# Fitting a minibinder to Bacillus FliW, side chain by side chain

One phenylalanine stood out on this face of FliW, a flagellar assembly protein from Bacillus. It sat in a helix of the target, and the first helix of a 92-residue minibinder lay right against it. All structures and binding outcomes here were computed, and none was measured.

Target sequence: MMKLVTKYHGKIEIEQSEVIHFPKGIPAFEEEQEFILLQLTDEKIYYILQSVKTPDLGFVVTDPFLFFKDYDFQLDESTVKALDLKSPTDVKILTIVSVRDPFSNSTANLQAPIVINANKNRAKQVVLNVENYHTKHRLFNEIPVGSEG

Starting binder: SFREYRDRQLAKLSDAELASIGRFASDGSYSSAELRLLFMLRNPGREFTPESRREFIAAFRERVQRVPSEYPPGIYRIYDGDNVYEFEVPKQ

Backbone model:
């Protein structure tokens, strides 16, 4: 067990085995190499990716495949090797959410997903070179007016 | 391809959780998780108790009434456990 101080969750106790290692950090935060996922509620939709070392540093994250039906990409070989991914079941994908008020304006960064080896707890934020993926995609799309199937 | 991954992730969610994902697109409502996120970002370090939650909801309603141009017009529903707060933001 280890004790953490966090800005949003206060003092918490975690197992060392829950720590997710980012060997190269996160872009713009390269010195931050250890994070923990903190669940917000028993709903498995939104999480905080909390820095172990820096109480004030955490990212709101979600699974982009819950919100974006057509989201897809290929992992390059360097990422597969760096994360020691051996099977599809090793993989967990998260994206950073920019929370807005009203919440309907919140966006996900589909250009730079976080790829996690869930069995080894190693992760990397990968920047995709896909023309249609940008840093701000609305989580909630408006229903088209008059669209009937 | 992440097609099989997507199917596995969707299968982990209850019907209520799936409905929560699409809820705001249809009626402007907030889930408990989304309200918690907004509270945490605006009130770092403050406990999310039933009392502070009620205060946050009241302040949110008051802010919408004060600066309605910052909020899309429509009917807003904020779910707080068994309580539902409903108000309308008129067109500007």
């Amino acid at each position: 067990m280890m004790k953490l101080v966090t800005k949003y969750h206060g003092k918490i106790e975690i197992e060392q085995s829950e720590v997710i290692h980012f060997p190269k950090g996160i872009p713009a935060f390269e010195e931050e190499q250890e994070f923990i996922l903190l669940q917000l509620t028993d709903e498995k939709i939104y999480y905080i990716l909390q820095s172990v070392k820096t109480p004030d540093l955490g990212f709101v994250v979600t699974d982009p495949f819950l919100f974006f039906k057509d989201y897809d990409f290929q992992l390059d070989e360097s990422t597969v090797k760096a994360l020691d991914l051996k099977s599809p079941t090793d993989v967990k994908i998260l994206t950073i959410v920019s929370v807005r008020d009203p919440f309907s304006n919140s966006t996900a960064n589909l250009q730079a997903p976080i790829v996690i080896n869930a069995n080894k707890n190693r992760a990397k934020q990968v920047v995709l070179n896909v023309e249609n993926y940008h840093t701000k995609h609305r989580l909630f799309n408006e229903i088209p007016v008059g669209s009937e199937g | 391809s992440f097609r099989e991954y997507r199917d596995r992730q969707l299968a982990k969610l209850s019907d209520a959780e799936l409905a929560s994902i699409g809820r705001f697109a249809s009626d402007g409502s907030y889930s408990s998780a989304e309200l918690r996120l907004l509270f945490m970002l605006r009130n770092p370090g403050r406990e999310f108790t039933p009392e502070s939650r009620r205060e946050f909801i009241a302040a949110f309603r008051e802010r919408v009434q004060r600066v309605p141009s910052e909020y899309p017009p429509g009917i807003y529903r904020i779910y707080d456990g068994d309580n539902v707060y409903e108000f309308e933001v008129p067109k500007q």

That phenylalanine was target F65. Elsewhere, binder helix 2 met target I45, L66 and F67, helix 3 stretched between target Y8 and F103, and helix 4 and a later loop reached target D101 and P102. Each candidate was made from and compared with the baseline, meaning the best design up to that point.

## Helix 1 and target F65

The first candidate carried F2L. Binder F2 lay against target F65, F73, L75 and I93, while its backbone hydrogen-bonded to target D72. The swap made the binder less potent in the prediction, so the starting design stayed the baseline. No reliable bound arrangement emerged, but leucine probably covered too little of this broad hydrophobic patch.

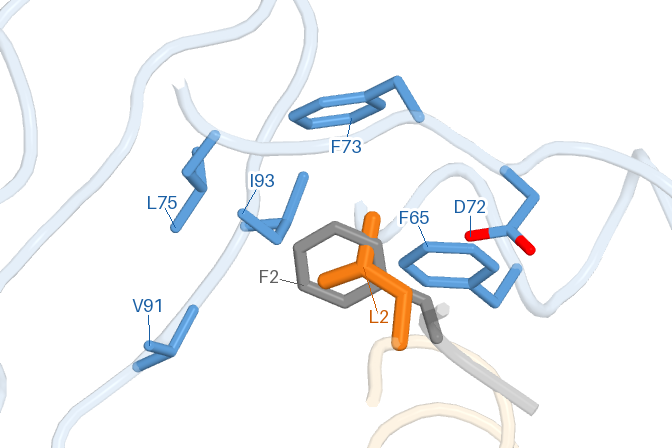
F2L beside target F65, F73, L75 and I93, with the old side chain gray, the new one orange and target residues blue. Dashes in these pictures mark polar contacts in a single prediction; only those that persist from model to model count as bonds in the text.

Next came R6F, a turn further along helix 1, where the arginine rested on target F65 and K69. Predicted target engagement was reduced, and the swap was dropped. The complex was too uncertain to read contacts from. Arginine's flexible stem and polar tip may have suited the edge of the patch better than a rigid ring.

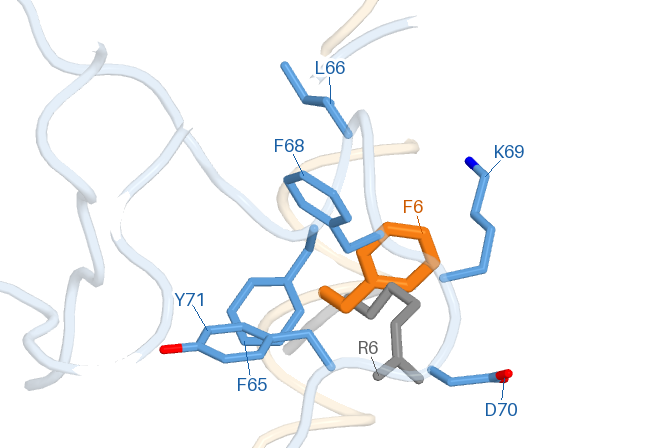
R6F near target F65, L66 and K69.

## Binder loops and the helical contact face

A25P and E70K changed two binder loops together. A25 only grazed target F140 and N141, and E70 just reached target P102. Predicted binding improved, and this became the baseline. P25 had no consistent target contact, whereas K70 lay against target P102 and hydrogen-bonded to the backbone of D101. Binder R42 stopped packing against that aspartate. Replacing a negative charge with a positive one beside an acid plausibly helped, although proline might also have stiffened its loop.

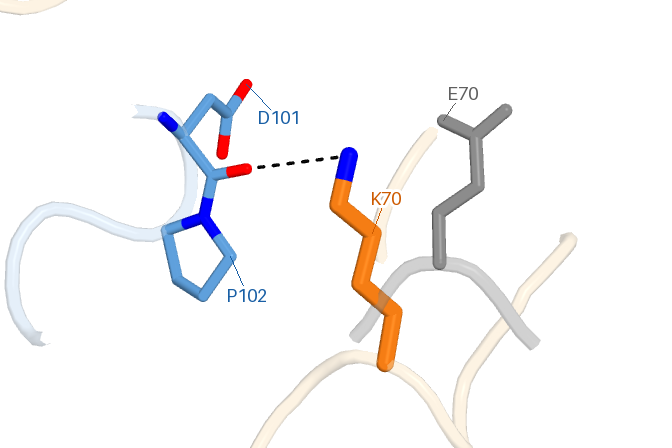
E70K beside target D101 and P102.

Another candidate combined R3F, I21Y and L38I. Binder R3 brushed target K69 and D72, I21 in helix 2 nestled among target I45, L66 and F67, and L38 in helix 3 met target D101 and F103. The set was predicted to be detrimental and was discarded. It gave no trustworthy placement on FliW. Tyrosine may have been too large and polar for the space around I21, but the three swaps were not separated.

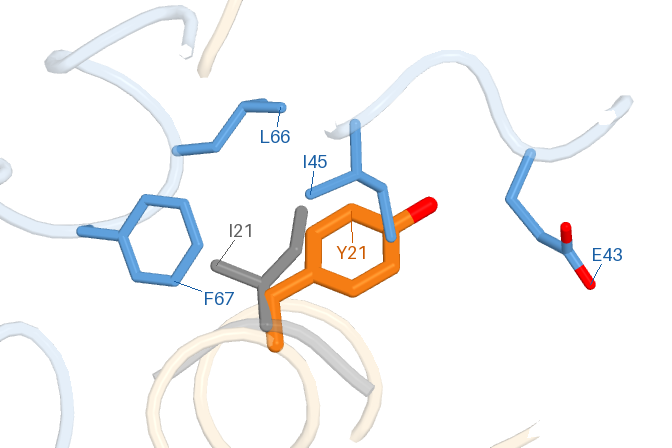
I21Y with target E43, I45, L66 and F67.

F2W, R6Y and E34W were then tried together. Binder F2 occupied its hydrophobic patch, R6 touched target F65 and K69 and hydrogen-bonded to the F65 backbone, and E34 in helix 3 leaned on target F103. Basically, the trio pushed predicted binding far downward, and the baseline stood. With no dependable complex to inspect, the cause stayed open. A ring at position 6 had already fared poorly, and three enlarged or stiffer side chains could have crowded the interface.

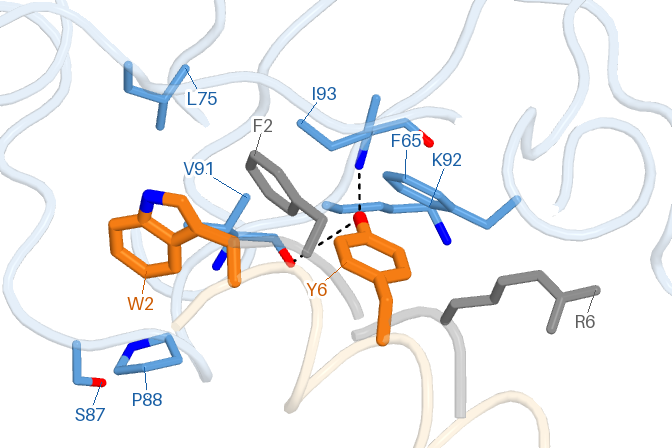
F2W and R6Y with target F65, L75, V91 and I93.

## The target's D101 loop

R63H altered helix 4, where the binder's arginine formed a salt bridge with target D101. The swap rendered the binder more potent in the model and was carried forward. H63 hydrogen-bonded to target D101 instead. Elsewhere, the backbones of binder A33 and G45 gained hydrogen bonds to target E43 and K7, respectively, while binder K70 lost its bond to the D101 backbone. The shorter side chain may have let the binder settle better while still giving the aspartate a polar partner.

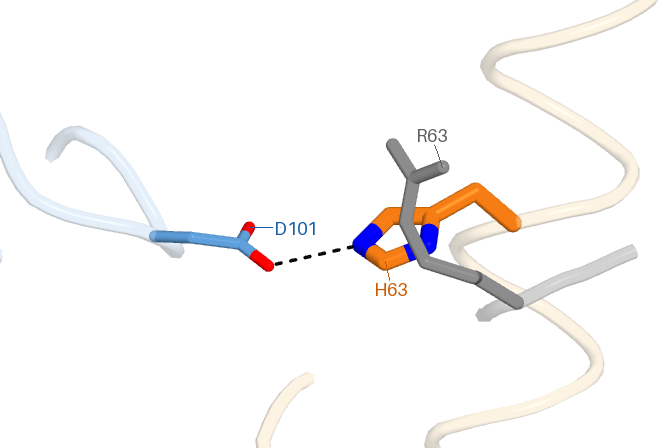
R63H next to target D101.

## Hydrophobic patches and the target's F140 loop

The following candidate brought F2W, F24R and M40L. Binder F2 still sat by target F65, F24 in the loop after helix 2 touched target S104, and M40 in helix 3 contacted target Y8, H9, L40 and I48. Modelled engagement improved, and all three entered the baseline.

W2 kept the old hydrophobic partners, added packing against target D72 and V91, and hydrogen-bonded to the target F73 backbone in place of the earlier bond to D72. R24 reached target E142 and P144, bonding to the E142 backbone, while binder L40 kept methionine's partners. Binder R23 and P25 also gained contact with target F140 and N141, respectively. Tryptophan's larger ring and NH donor offered an attractive explanation, but the loop contacts could have mattered as much.

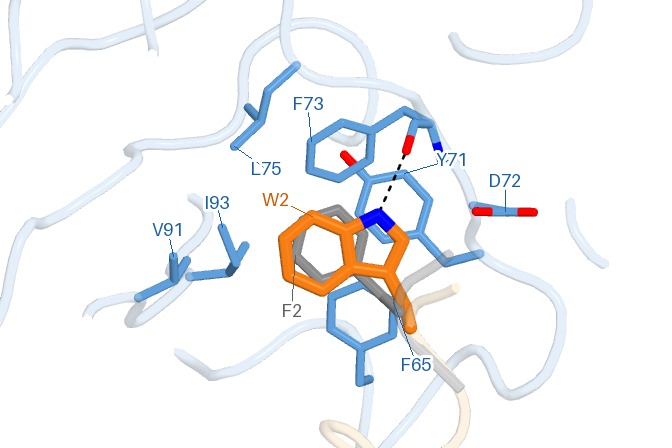
F2W among target F65, D72, F73, L75, V91 and I93.

R23L and P25A both fell in that binder loop, where R23 lay on target F140 and P25 on target F140, N141 and E142. Predicted binding deteriorated sharply, and neither was kept. L23 made no lasting contact, A25 held only target F140, and binder S26 lost its hydrogen bonds to target E142. The loop seemed to have loosened, and new contacts elsewhere, such as binder L13 with target K44, apparently did not compensate.

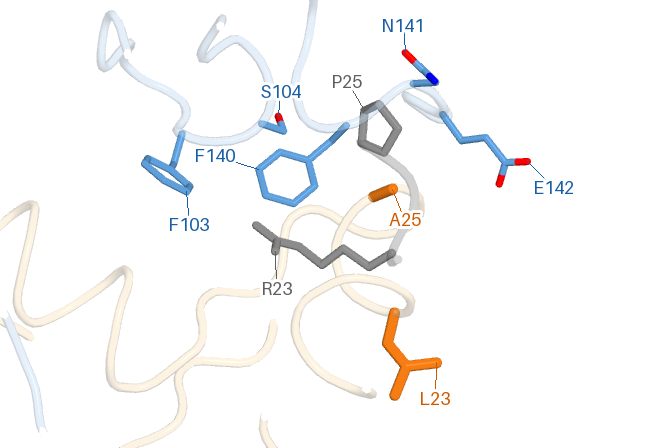
R23L and P25A with target S104, F140, N141 and E142.

In helix 3, L37K was paired with L40M. Binder L37 sat among target L40, Y46, V60 and F103, and the binder's own L40 met target Y8, H9, L40 and I48. The pair was computed to be strongly detrimental, leaving the baseline unchanged. The binder could not be placed with any certainty. L37K was the likelier culprit, since burying a charge among nonpolar groups is costly and earlier baselines had tolerated M40.

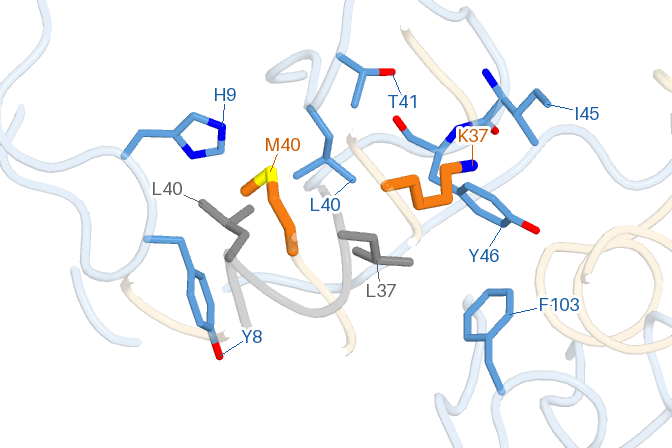
L37K and L40M laid onto the earlier design's pose, with target Y8, H9, L40, Y46 and F103.

F60L changed a helix 4 residue that had no regular contact with FliW. It moved predicted binding essentially nowhere, so F60 stayed. L60 did not engage the target either. Binder S26 lost a backbone hydrogen bond to target E142, and binder E17 no longer sat near the like-charged target E43, changes that may have been minor or offsetting.

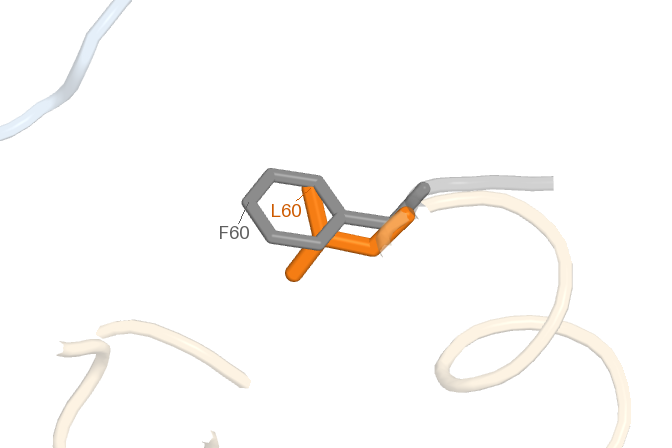
F60L, with no target residue close enough to be drawn.

W2F, P25A and L40M restored three starting residues. Binder W2 covered the patch around target F65 and V91, P25 met target F140 through E142, and L40 lay by target Y8, H9, L40 and I48. The reversions left the binder far less potent in the prediction and were rejected. F2 regained the backbone bond to target D72 but gave up V91 and the F73 hydrogen bond. A25 only skimmed its partners, M40 missed target I48, and binder S26 lost its bonds to target E142. P25A had now featured in two large losses, which suggested a role for proline without isolating it.

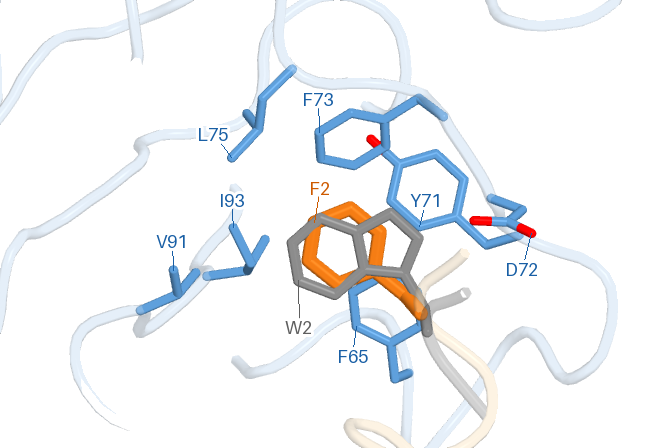
W2F beside target F65, D72, F73, V91 and I93.

## Around the entry to helix 3

Y30L replaced a binder loop tyrosine that rested against target F103. Computed engagement improved, and the swap joined the baseline. L30 made only glancing contact with F103, so its own contacts did not explain the gain. Binder A33 gained packing against target I45, as did R36 and F48 against target L40, while packing against target T41, E43 and E142 was lost. Removing the ring perhaps allowed helix 3 to reseat.

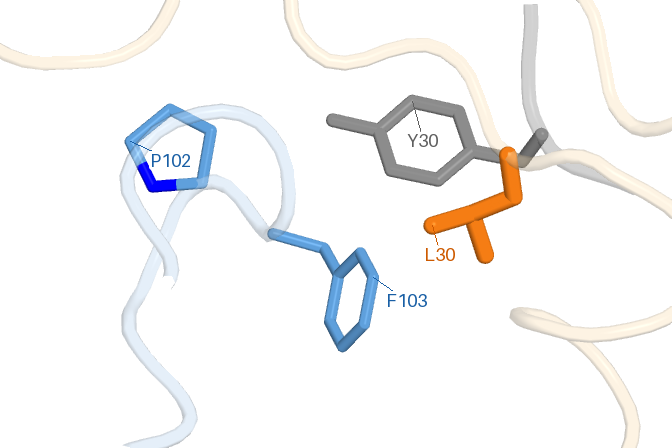
Y30L near target P102 and F103.

S26G was then combined with S32Q. Binder S26 lightly touched target S104, and S32 in helix 3 had no stable partner on FliW. Predicted binding remained comparable, and the baseline was retained. G26 formed a backbone-to-backbone hydrogen bond with target N141 and Q32 grazed target E43, while binder Y5 lost its hydrogen bond to target D63. The gains and the loss may have balanced.

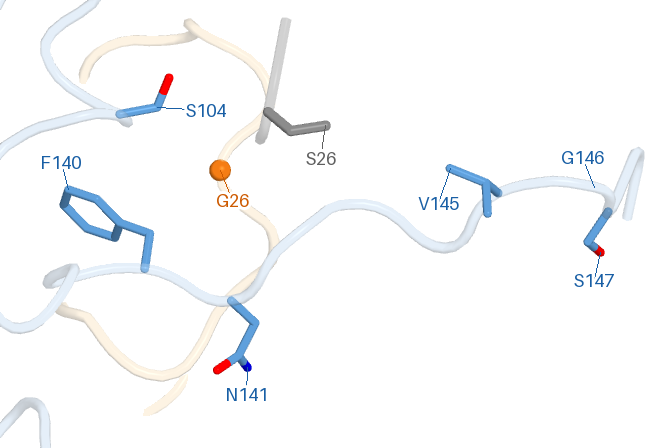
S26G with target S104, F140 and N141.

A16E, in helix 2, was also tried with S32Q. Neither original residue held a persistent target contact. The pair was predicted to be neutral and was not adopted. E16 and Q32 likewise found no steady partner, which probably explained why the extra charge and length mattered so little.

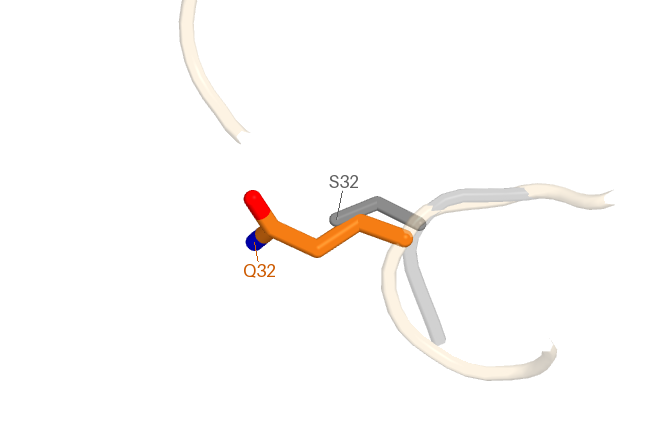
S32Q, with no target residue within drawing range.

S26G was tested alone, again removing the serine that brushed target S104. Expected binding basically stayed put, and so did the baseline. The backbone bond from G26 to target N141 reappeared, this time without the loss at binder Y5. That bond therefore seemed to bring little net benefit, possibly because glycine also made the loop more flexible.

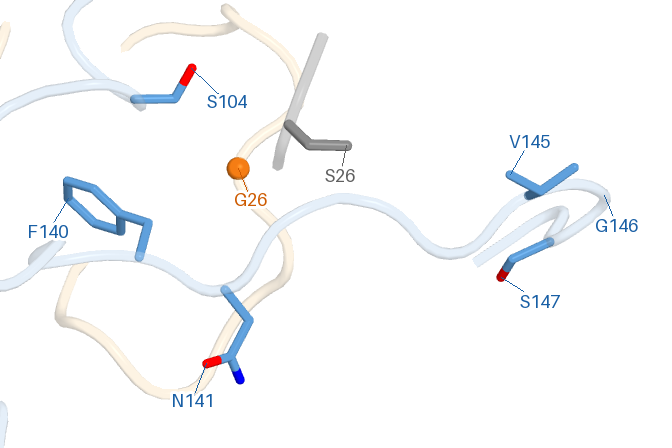
S26G near target S104, F140, N141 and V145.

## The whole interface

The best design was the baseline reached with Y30L. It carried F2W, F24R, A25P, Y30L, M40L, R63H and E70K, had a confidently modelled interface, and was predicted to bind far better than the start.

Final binder: SWREYRDRQLAKLSDAELASIGRRPSDGSLSSAELRLLFLLRNPGREFTPESRREFIAAFREHVQRVPSKYPPGIYRIYDGDNVYEFEVPKQ

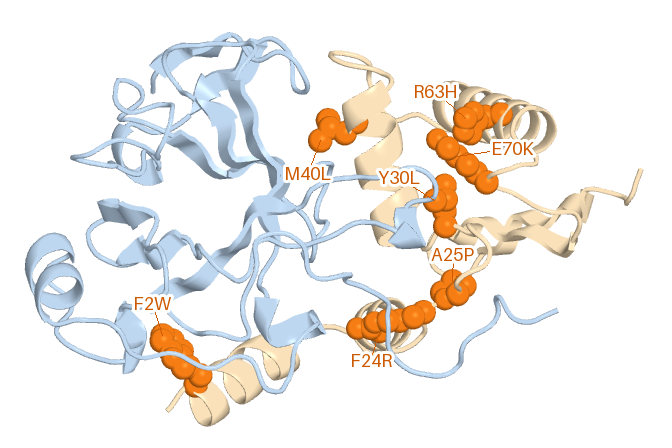
The final complex, with the target pale blue, the binder pale orange and side chains that differ from the start as orange spheres.

The predictions favored a large aromatic at binder position 2 against target F65, F73, L75 and I93, with tryptophan in the best combination and Y5 and R6 alongside. Aliphatic side chains carried much of the remaining interface: binder I21 against target I45, L66 and F67, L37 against target Y46, V60 and F103, and L40 and L41 against target Y8. Target D101 suited polar partners, supplied by binder H63, K70 and Y71, and histidine was preferred to arginine at 63. Leucine beat tyrosine at binder position 30. Binder R23, R24 and P25 looked worth keeping, although none was tested alone or ranked among the final design's main contacts.

The predictions argued against leucine at binder position 2 and a ring at 6. Less directly, because those swaps came in groups, they also disfavored tyrosine at 21, a buried charge at 37 and losing the proline at 25.